# Fitting a minibinder to an Achromobacter SCP2 domain

Our starting design is a 64-residue minibinder that lays two helices against a largely helical face of an SCP2 sterol-binding domain-containing protein from Achromobacter. All structures and binding outcomes here are computed, with no experimental measurements behind them.

Target: MQDDTILGTGLRALAQRWERNGYQLMSRRLEGALGREFRFECAGEPAMSVKLTASTAEISPADPAQPAYATIAMGAADWKQVFSGKWSVMTVVLGGRSNFPKHERRYIMQLSMLMQALLLLEA

Starting binder: SSLAKKIKEFVREFISFIKRVFKDDDDDDDDDDRKDFYLLLPDFVTILTRKARKKERRSSRSRR

Modelled complex:
């Protein structure tokens, strides 16, 4: 378990919330995201992969040879603000990007909404 | 309560997010994705509201 990083610490906390709440948060509209790699990038840290089932979130180092379903990338300061609940994931994603390729829009929306919902459950 | 306020803010932010991601929408194919996301929002709000009421009941019981 590589937990010393900002991503590792934050994603593990969110994965625990998914494991406790995911069956209740699971929507018919999220089924296409199950089993797919969500990728998270933070400058100065290894990229991380998260794969969801209905009841688990599996976290591992990202494999650069594999395609990701969706990627969210931010700097360390932004991740800290997001994981602490001070900034919305959605606002940071919008602020960092002016365009979304059509195939990515659905998946970025799914991921951003899910992360923000899980962060609210901590409050 | 403050969590109810945060849920309202979540709803507002998500609607804004949908509008901005799909803002260049001369493309009718995006309408189905937008509809899917608008349909997803009530499900999440229901779950978040239920969890908020559970947390408030625990806090109220410890004060009572």
């Amino acid at each position: 378990m590589q937990d010393d990083t900002i991503l590792g610490t934050g994603l593990r906390a969110l994965a625990q919330r998914w494991e406790r709440n995911g069956y209740q948060l699971m929507s018919r509209r999220l089924e296409g995201a199950l089993g797919r790699e969500f990728r998270f990038e933070c400058a100065g840290e290894p990229a991380m992969s998260v794969k969801l089932t209905a009841s688990t979130a599996e976290i591992s180092p990202a494999d650069p040879a594999q395609p990701a379903y969706a990627t969210i990338a931010m700097g360390a300061a932004d991740w800290k603000q997001v994981f602490s609940g001070k900034w919305s994931v959605m606002t940071v994603v919008l602020g960092g990007r002016s365009n979304f390729p059509k195939h990515e829009r659905r998946y970025i929306m799914q991921l951003s909404m899910l992360m923000q919902a899980l962060l609210l459950l901590e409050a | 309560s403050s969590l109810a306020k945060k849920i309202k803010e979540f709803v507002r932010e998500f609607i804004s997010f949908i509008k901005r991601v799909f803002k260049d929408d001369d493309d009718d194919d995006d309408d189905d994705d937008r509809k899917d996301f608008y349909l997803l929002l009530p499900d999440f709000v229901t779950i978040l509201t239920r969890k908020a009421r559970k947390k408030e009941r625990r806090s109220s019981r410890s004060r009572r």

Binder helix 1 runs along the target's Met90, Leu94 and Met109. Helix 2 stretches from the target's Arg106 past Leu25 to Leu121, and both helices touch its Met113. Each round mutates the parent sequence, meaning the best design so far. Mutated positions always belong to the binder.

## Along both helices

Round 1. In the binder, Asp29 grazes the target's Lys102, Leu40 meets its Arg29, Leu30 and Met113, and Ile47 its Gln24 and Leu25. Is D29Y/L40Y/I47Y bad news for binding?

Prediction: yes, it's bad news, and the parent stays. No reliable pose emerges. The tyrosines may crowd the interface, but none can be blamed individually.

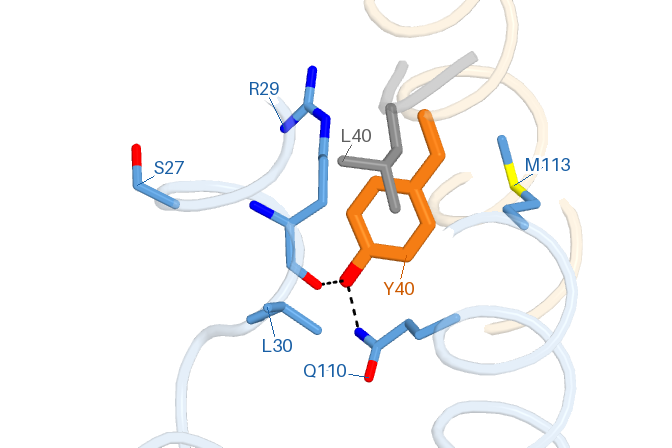
L40Y near the target's Arg29, Leu30 and Met113, with the old side chain gray, the new one orange and target residues blue. Throughout, dashed lines are the polar contacts of just the one model drawn; the text follows the consensus of the predictions, so the two can differ.

Round 2. Phe10 touches the target's Met90, Met113, Gln116 and Leu120. Glu13 hydrogen-bonds to target Ser88, and Lys51 to target Asn21 and Gln24. Does F10H/E13K/K51L improve, impair or maintain binding?

Prediction: it likely impairs it, so we keep the parent. The pose is uncertain, and lost packing, lost hydrogen bonds or both could be responsible.

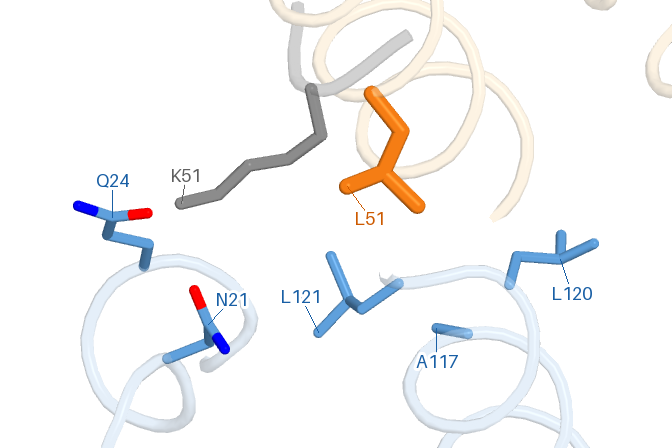
K51L beside the target's Asn21, Gln24 and Leu121.

Round 3. Phe37, on helix 2, rests against the target's Arg106, Met109 and Gln110. Does F37N enhance binding?

Prediction: yes, enhanced, and F37N joins the parent sequence. Asn37 trades Gln110 for Met113, while the binder's Phe14 picks up target Ser88 and Ser112, and a few other contacts lapse. A smaller side chain may let the helices settle differently.

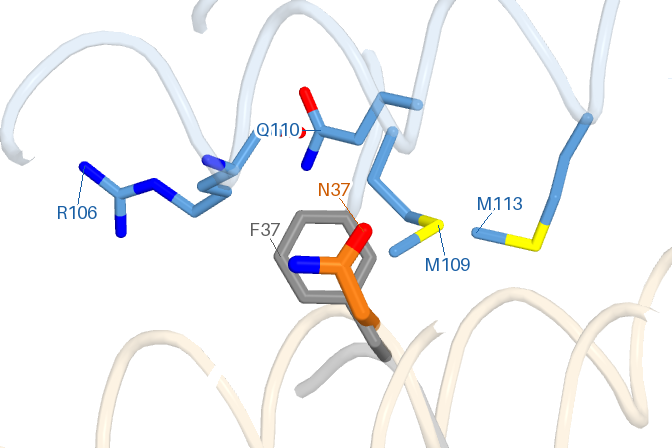
F37N among the target's Arg106, Met109, Gln110 and Met113.

Round 4. Lys6, early in helix 1, lies against the target's Leu120. Is K6L affinity-enhancing, affinity-reducing or neutral?

Prediction: sharply affinity-reducing, with no dependable pose, so Lys6 stays. Leucine looks like a natural partner for leucine, and the contacts don't explain the drop.

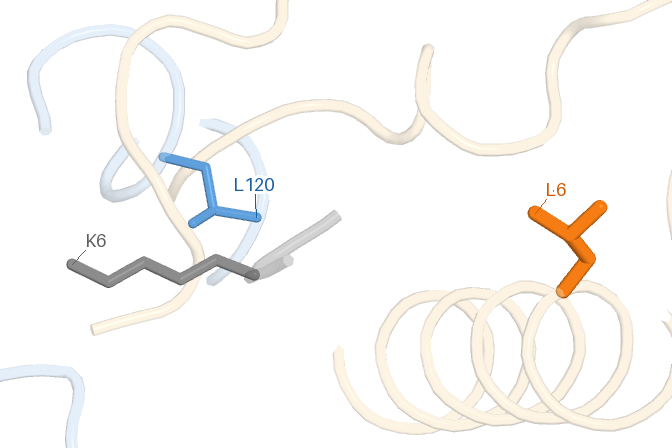
K6L, overlaid on the parent's pose, beside the target's Leu120.

## The nonpolar face

Round 5. Phe44, on helix 2, sits among the target's Leu25, Met113, Leu114 and Ala117. Does F44L hold on as well as the parent?

Prediction: yes, and even better, so it is carried forward. Leu44 keeps these partners except Leu114, and the binder's Lys51 regains a hydrogen bond to target Asn21. Leucine may suit this greasy patch by staying nonpolar with less bulk.

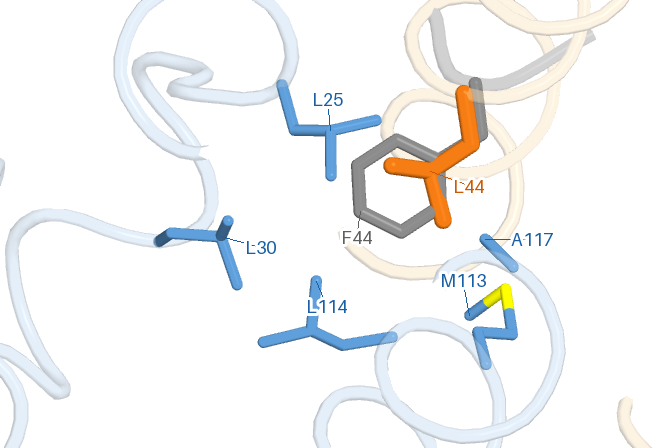
F44L amid the target's Leu25, Met113, Leu114 and Ala117.

Round 6. A turn away, Leu40 contacts the target's Arg29, Leu30, Gln110 and Met113. What does L40A do to target engagement?

Prediction: probably much weaker engagement, and Leu40 stays. The binder has no trustworthy placement, plausibly because alanine's methyl group cannot fill the space between these residues.

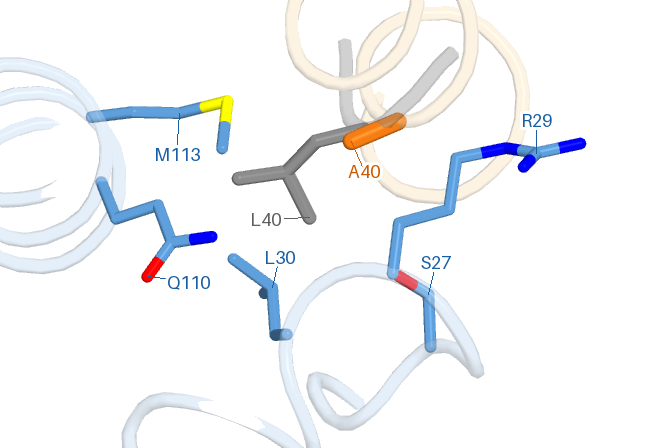
L40A facing the target's Arg29, Leu30, Gln110 and Met113.

Round 7. On helix 1, Phe10 now covers the target's Met113, Gln116 and Leu120. Does F10V spell trouble for binding?

Prediction: yes, serious trouble, and we keep Phe10. No convincing pose appears. Valine is short and favors helices less, while round 2's histidine was more polar, so a large nonpolar side chain may matter here.

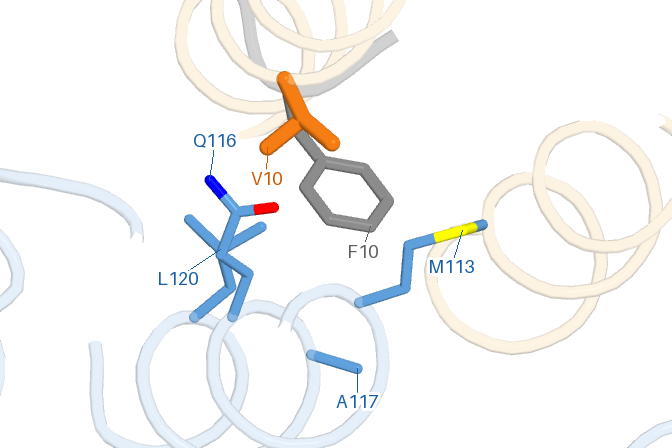
F10V near the target's Met113, Gln116 and Leu120.

Round 8. Leu44 nestles against the target's Leu25, Met113 and Ala117. Would L44K improve, impair or maintain binding?

Prediction: it likely impairs it severely, leaving the parent unchanged. The pose is unresolved. Burying a charge in a nonpolar patch is a probable cost that neither phenylalanine nor leucine pays.

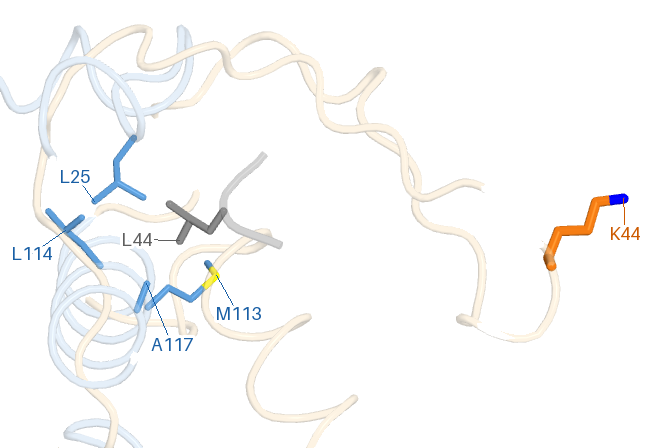
L44K, overlaid on the parent's pose, near the target's Leu25, Met113 and Ala117.

Round 9. Val21, late in helix 1, touches the target's Leu94, Phe100, Arg105 and Met109. Is binding enhanced by V21L?

Prediction: no, greatly diminished, and Val21 remains. Leucine may be awkward to accommodate in this particular parent, but without a reliable pose that is a guess.

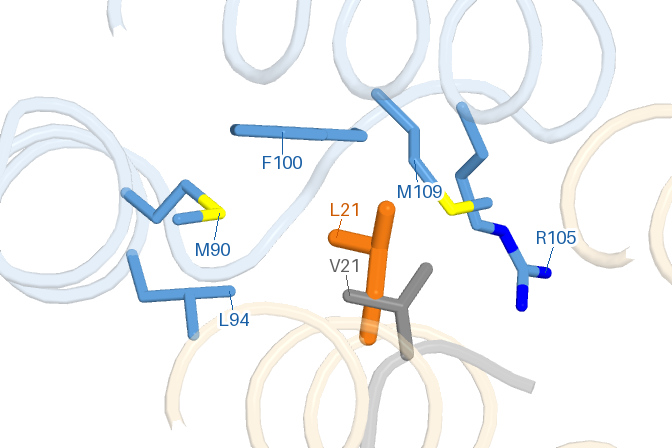
V21L among the target's Leu94, Phe100, Arg105 and Met109.

## The arginines and the Thr91 patch

Round 10. Asp36, on helix 2, forms salt bridges with the target's Arg29 and Arg106. How should we classify D36E?

Prediction: affinity-enhancing, and it enters the parent sequence. Glu36 makes the same bridges, while the binder's Lys51 loses its hydrogen bond to target Gln24. Extra reach might ease the bridging geometry, though the contacts show no clear gain.

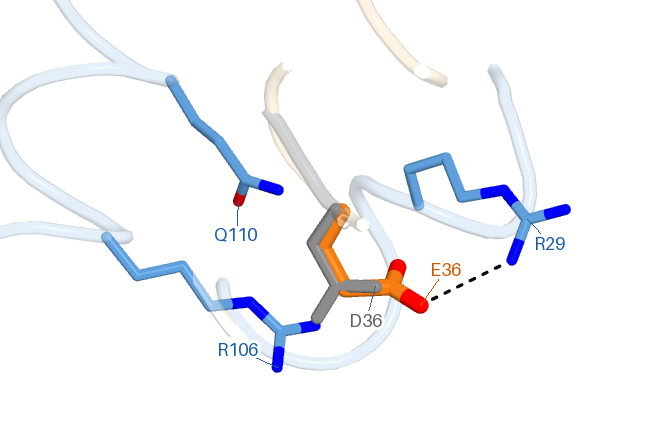
D36E with the target's Arg29 and Arg106.

Round 11. Phe17 lies against the target's Met90, Thr91, Leu94 and Met109. The binder's Asp25, in the loop, and Lys54, on helix 2, make no lasting target contact. Does F17H/D25S/K54R grip as well as the parent?

Prediction: yes, better still, and all three are kept. His17 preserves the packing and hydrogen-bonds to Thr91, while Ser25 and Arg54 stay off the interface. The binder's Glu13 and Arg20 gain hydrogen bonds to target Ser88 and the Leu94 backbone, respectively. Histidine is a tempting explanation, but this round cannot separate the mutations.

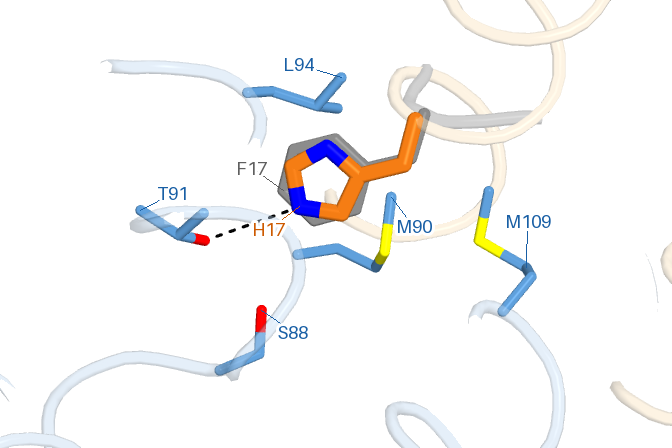
F17H beside the target's Met90, Thr91, Leu94 and Met109.

## Helix 2 around Met113

Round 12. Leu41 leans on the target's Met113. What follows for engagement from L41H?

Prediction: probably far weaker engagement, so Leu41 stays. No credible pose is found. A polar ring may sit poorly against methionine or disturb the binder's own packing.

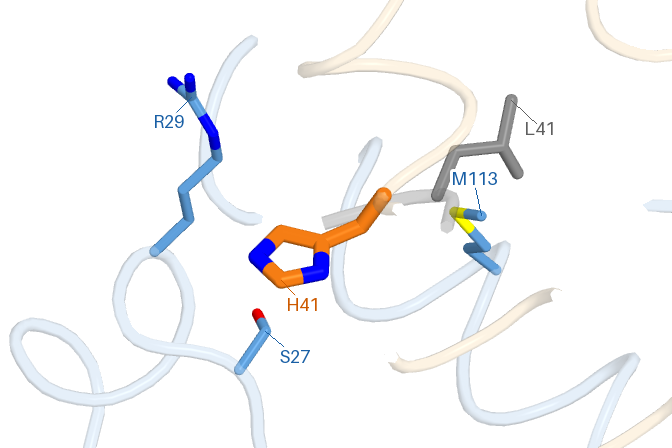
L41H near the target's Met113.

Round 13. Leu40 still meets the target's Arg29, Leu30, Gln110 and Met113. Is L40F bad news?

Prediction: yes, bad news for binding, and the parent stands. Phe40 keeps those partners and adds target Ser27, but the binder's Phe14 loses target Met90 and its Arg20 loses the bond to Leu94. The ring may nudge helix 1 aside. Together with the alanine result, this suggests a site sized for leucine.

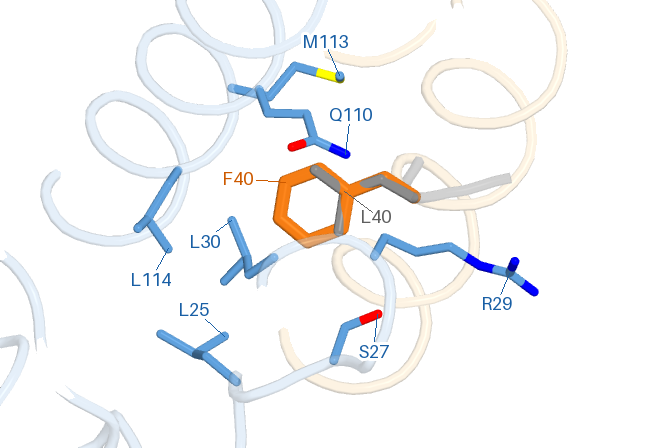
L40F among the target's Ser27, Arg29, Leu30, Gln110 and Met113.

Round 14. Asn37 now touches the target's Met109 and Met113. Should we expect N37M to improve, impair or maintain binding?

Prediction: it likely impairs it, so Asn37 stays. Met37 adds target Arg106 and Gln110, both partners of the original phenylalanine, while binder Phe14 loses target Met90. Both larger, nonpolar residues trail asparagine, suggesting that a compact polar one fits better.

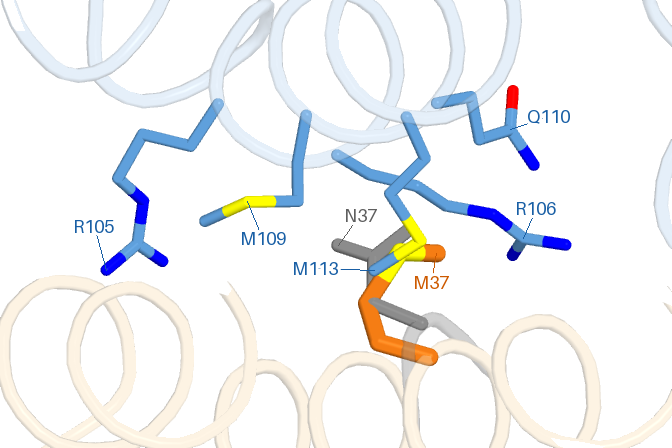
N37M beside the target's Arg106, Met109, Gln110 and Met113.

## The rim of the interface

Round 15. Val21 now contacts the target's Leu94, Arg105 and Met109, with a backbone hydrogen bond to Arg105. Does V21L enhance binding in this parent?

Prediction: no, essentially unaltered, and we keep valine. Leu21 reaches target Met90 and Phe100 but gives up Leu94 and the hydrogen bond, perhaps an even trade. The contrast with round 9 suggests that a mutation's effect depends on the surrounding sequence.

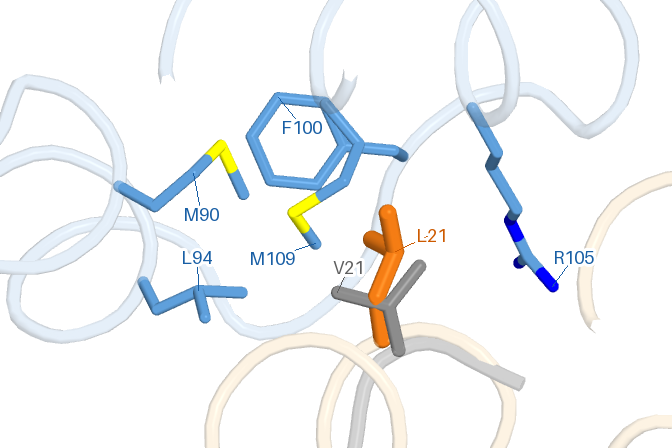
V21L with the target's Met90, Leu94, Phe100, Arg105 and Met109.

Round 16. Glu36 pairs with the target's Arg29 and Arg106. Is E36I enhancing, reducing or neutral for affinity?

Prediction: affinity-reducing, and Glu36 is retained. Ile36 touches both arginines but cannot form salt bridges, which points to the value of a negative charge here.

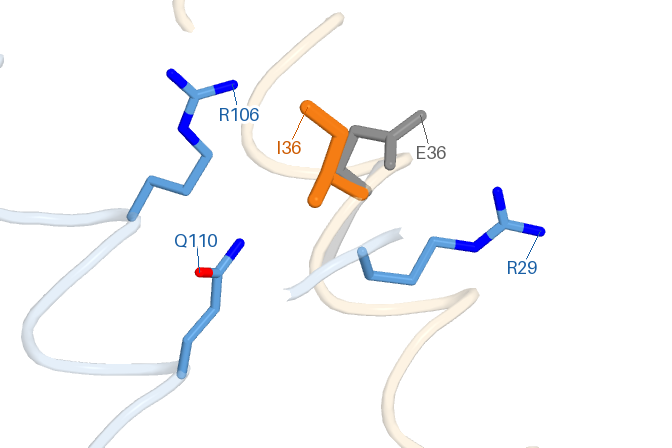
E36I against the target's Arg29 and Arg106.

Round 17. His17 contacts the target's Met90, Thr91, Leu94 and Met109, hydrogen-bonding to Thr91. Does H17I hold on equally well?

Prediction: no, it holds less well, so His17 stays. Ile17 keeps only Met90 and Met109, and binder Arg20 loses its bond to Leu94. The site seems to reward a ring that can also hydrogen-bond.

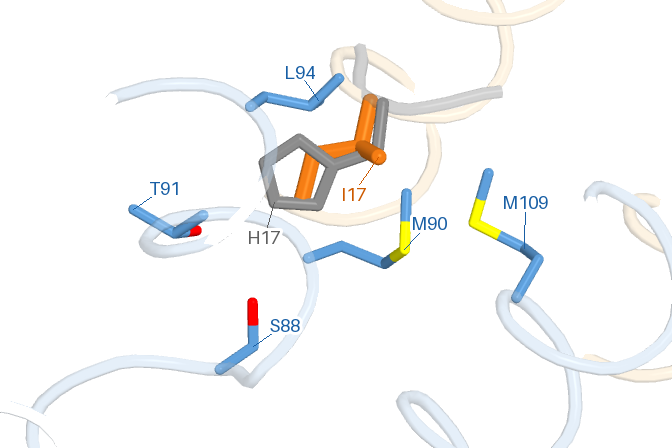
H17I near the target's Met90, Thr91, Leu94 and Met109.

## The whole interface

The best design comes from round 11 and carries F17H/D25S/D36E/F37N/F44L/K54R. It is predicted to bind far better than the start, with a confidently modelled interface.

Final binder: SSLAKKIKEFVREFISHIKRVFKDSDDDDDDDDRKENYLLLPDLVTILTRKARRKERRSSRSRR

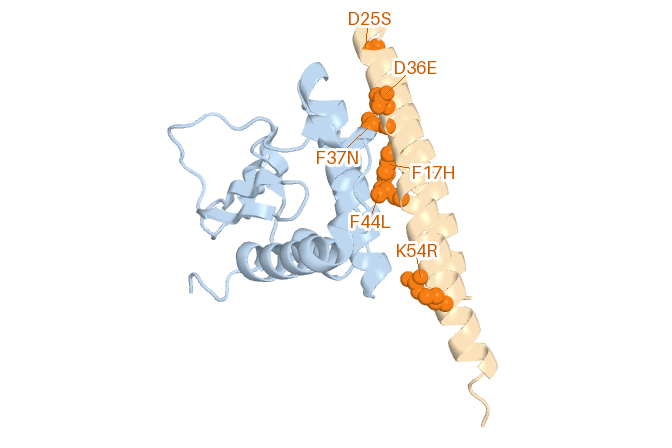
The final complex, with the target pale blue, the binder pale orange and side chains that differ from the start as orange spheres.

The predictions favor a well-fitted nonpolar center around the target's Met113, supplied by the binder's Phe10, Leu40, Leu41 and Leu44. Phe14 and Leu48 extend that surface, though neither was varied. Around it, they favor glutamate at binder position 36 for the target's arginines, compact asparagine at 37, histidine at 17 for target Thr91, and keeping Lys6. Valine is the safer choice at 21.

They argue against shrinking positions 10 or 40, putting polar or charged groups at 41 or 44, and removing the charge at 36. They also discourage extra bulk at 37, 40 and 44, where touching more of the target does not bring better predicted binding.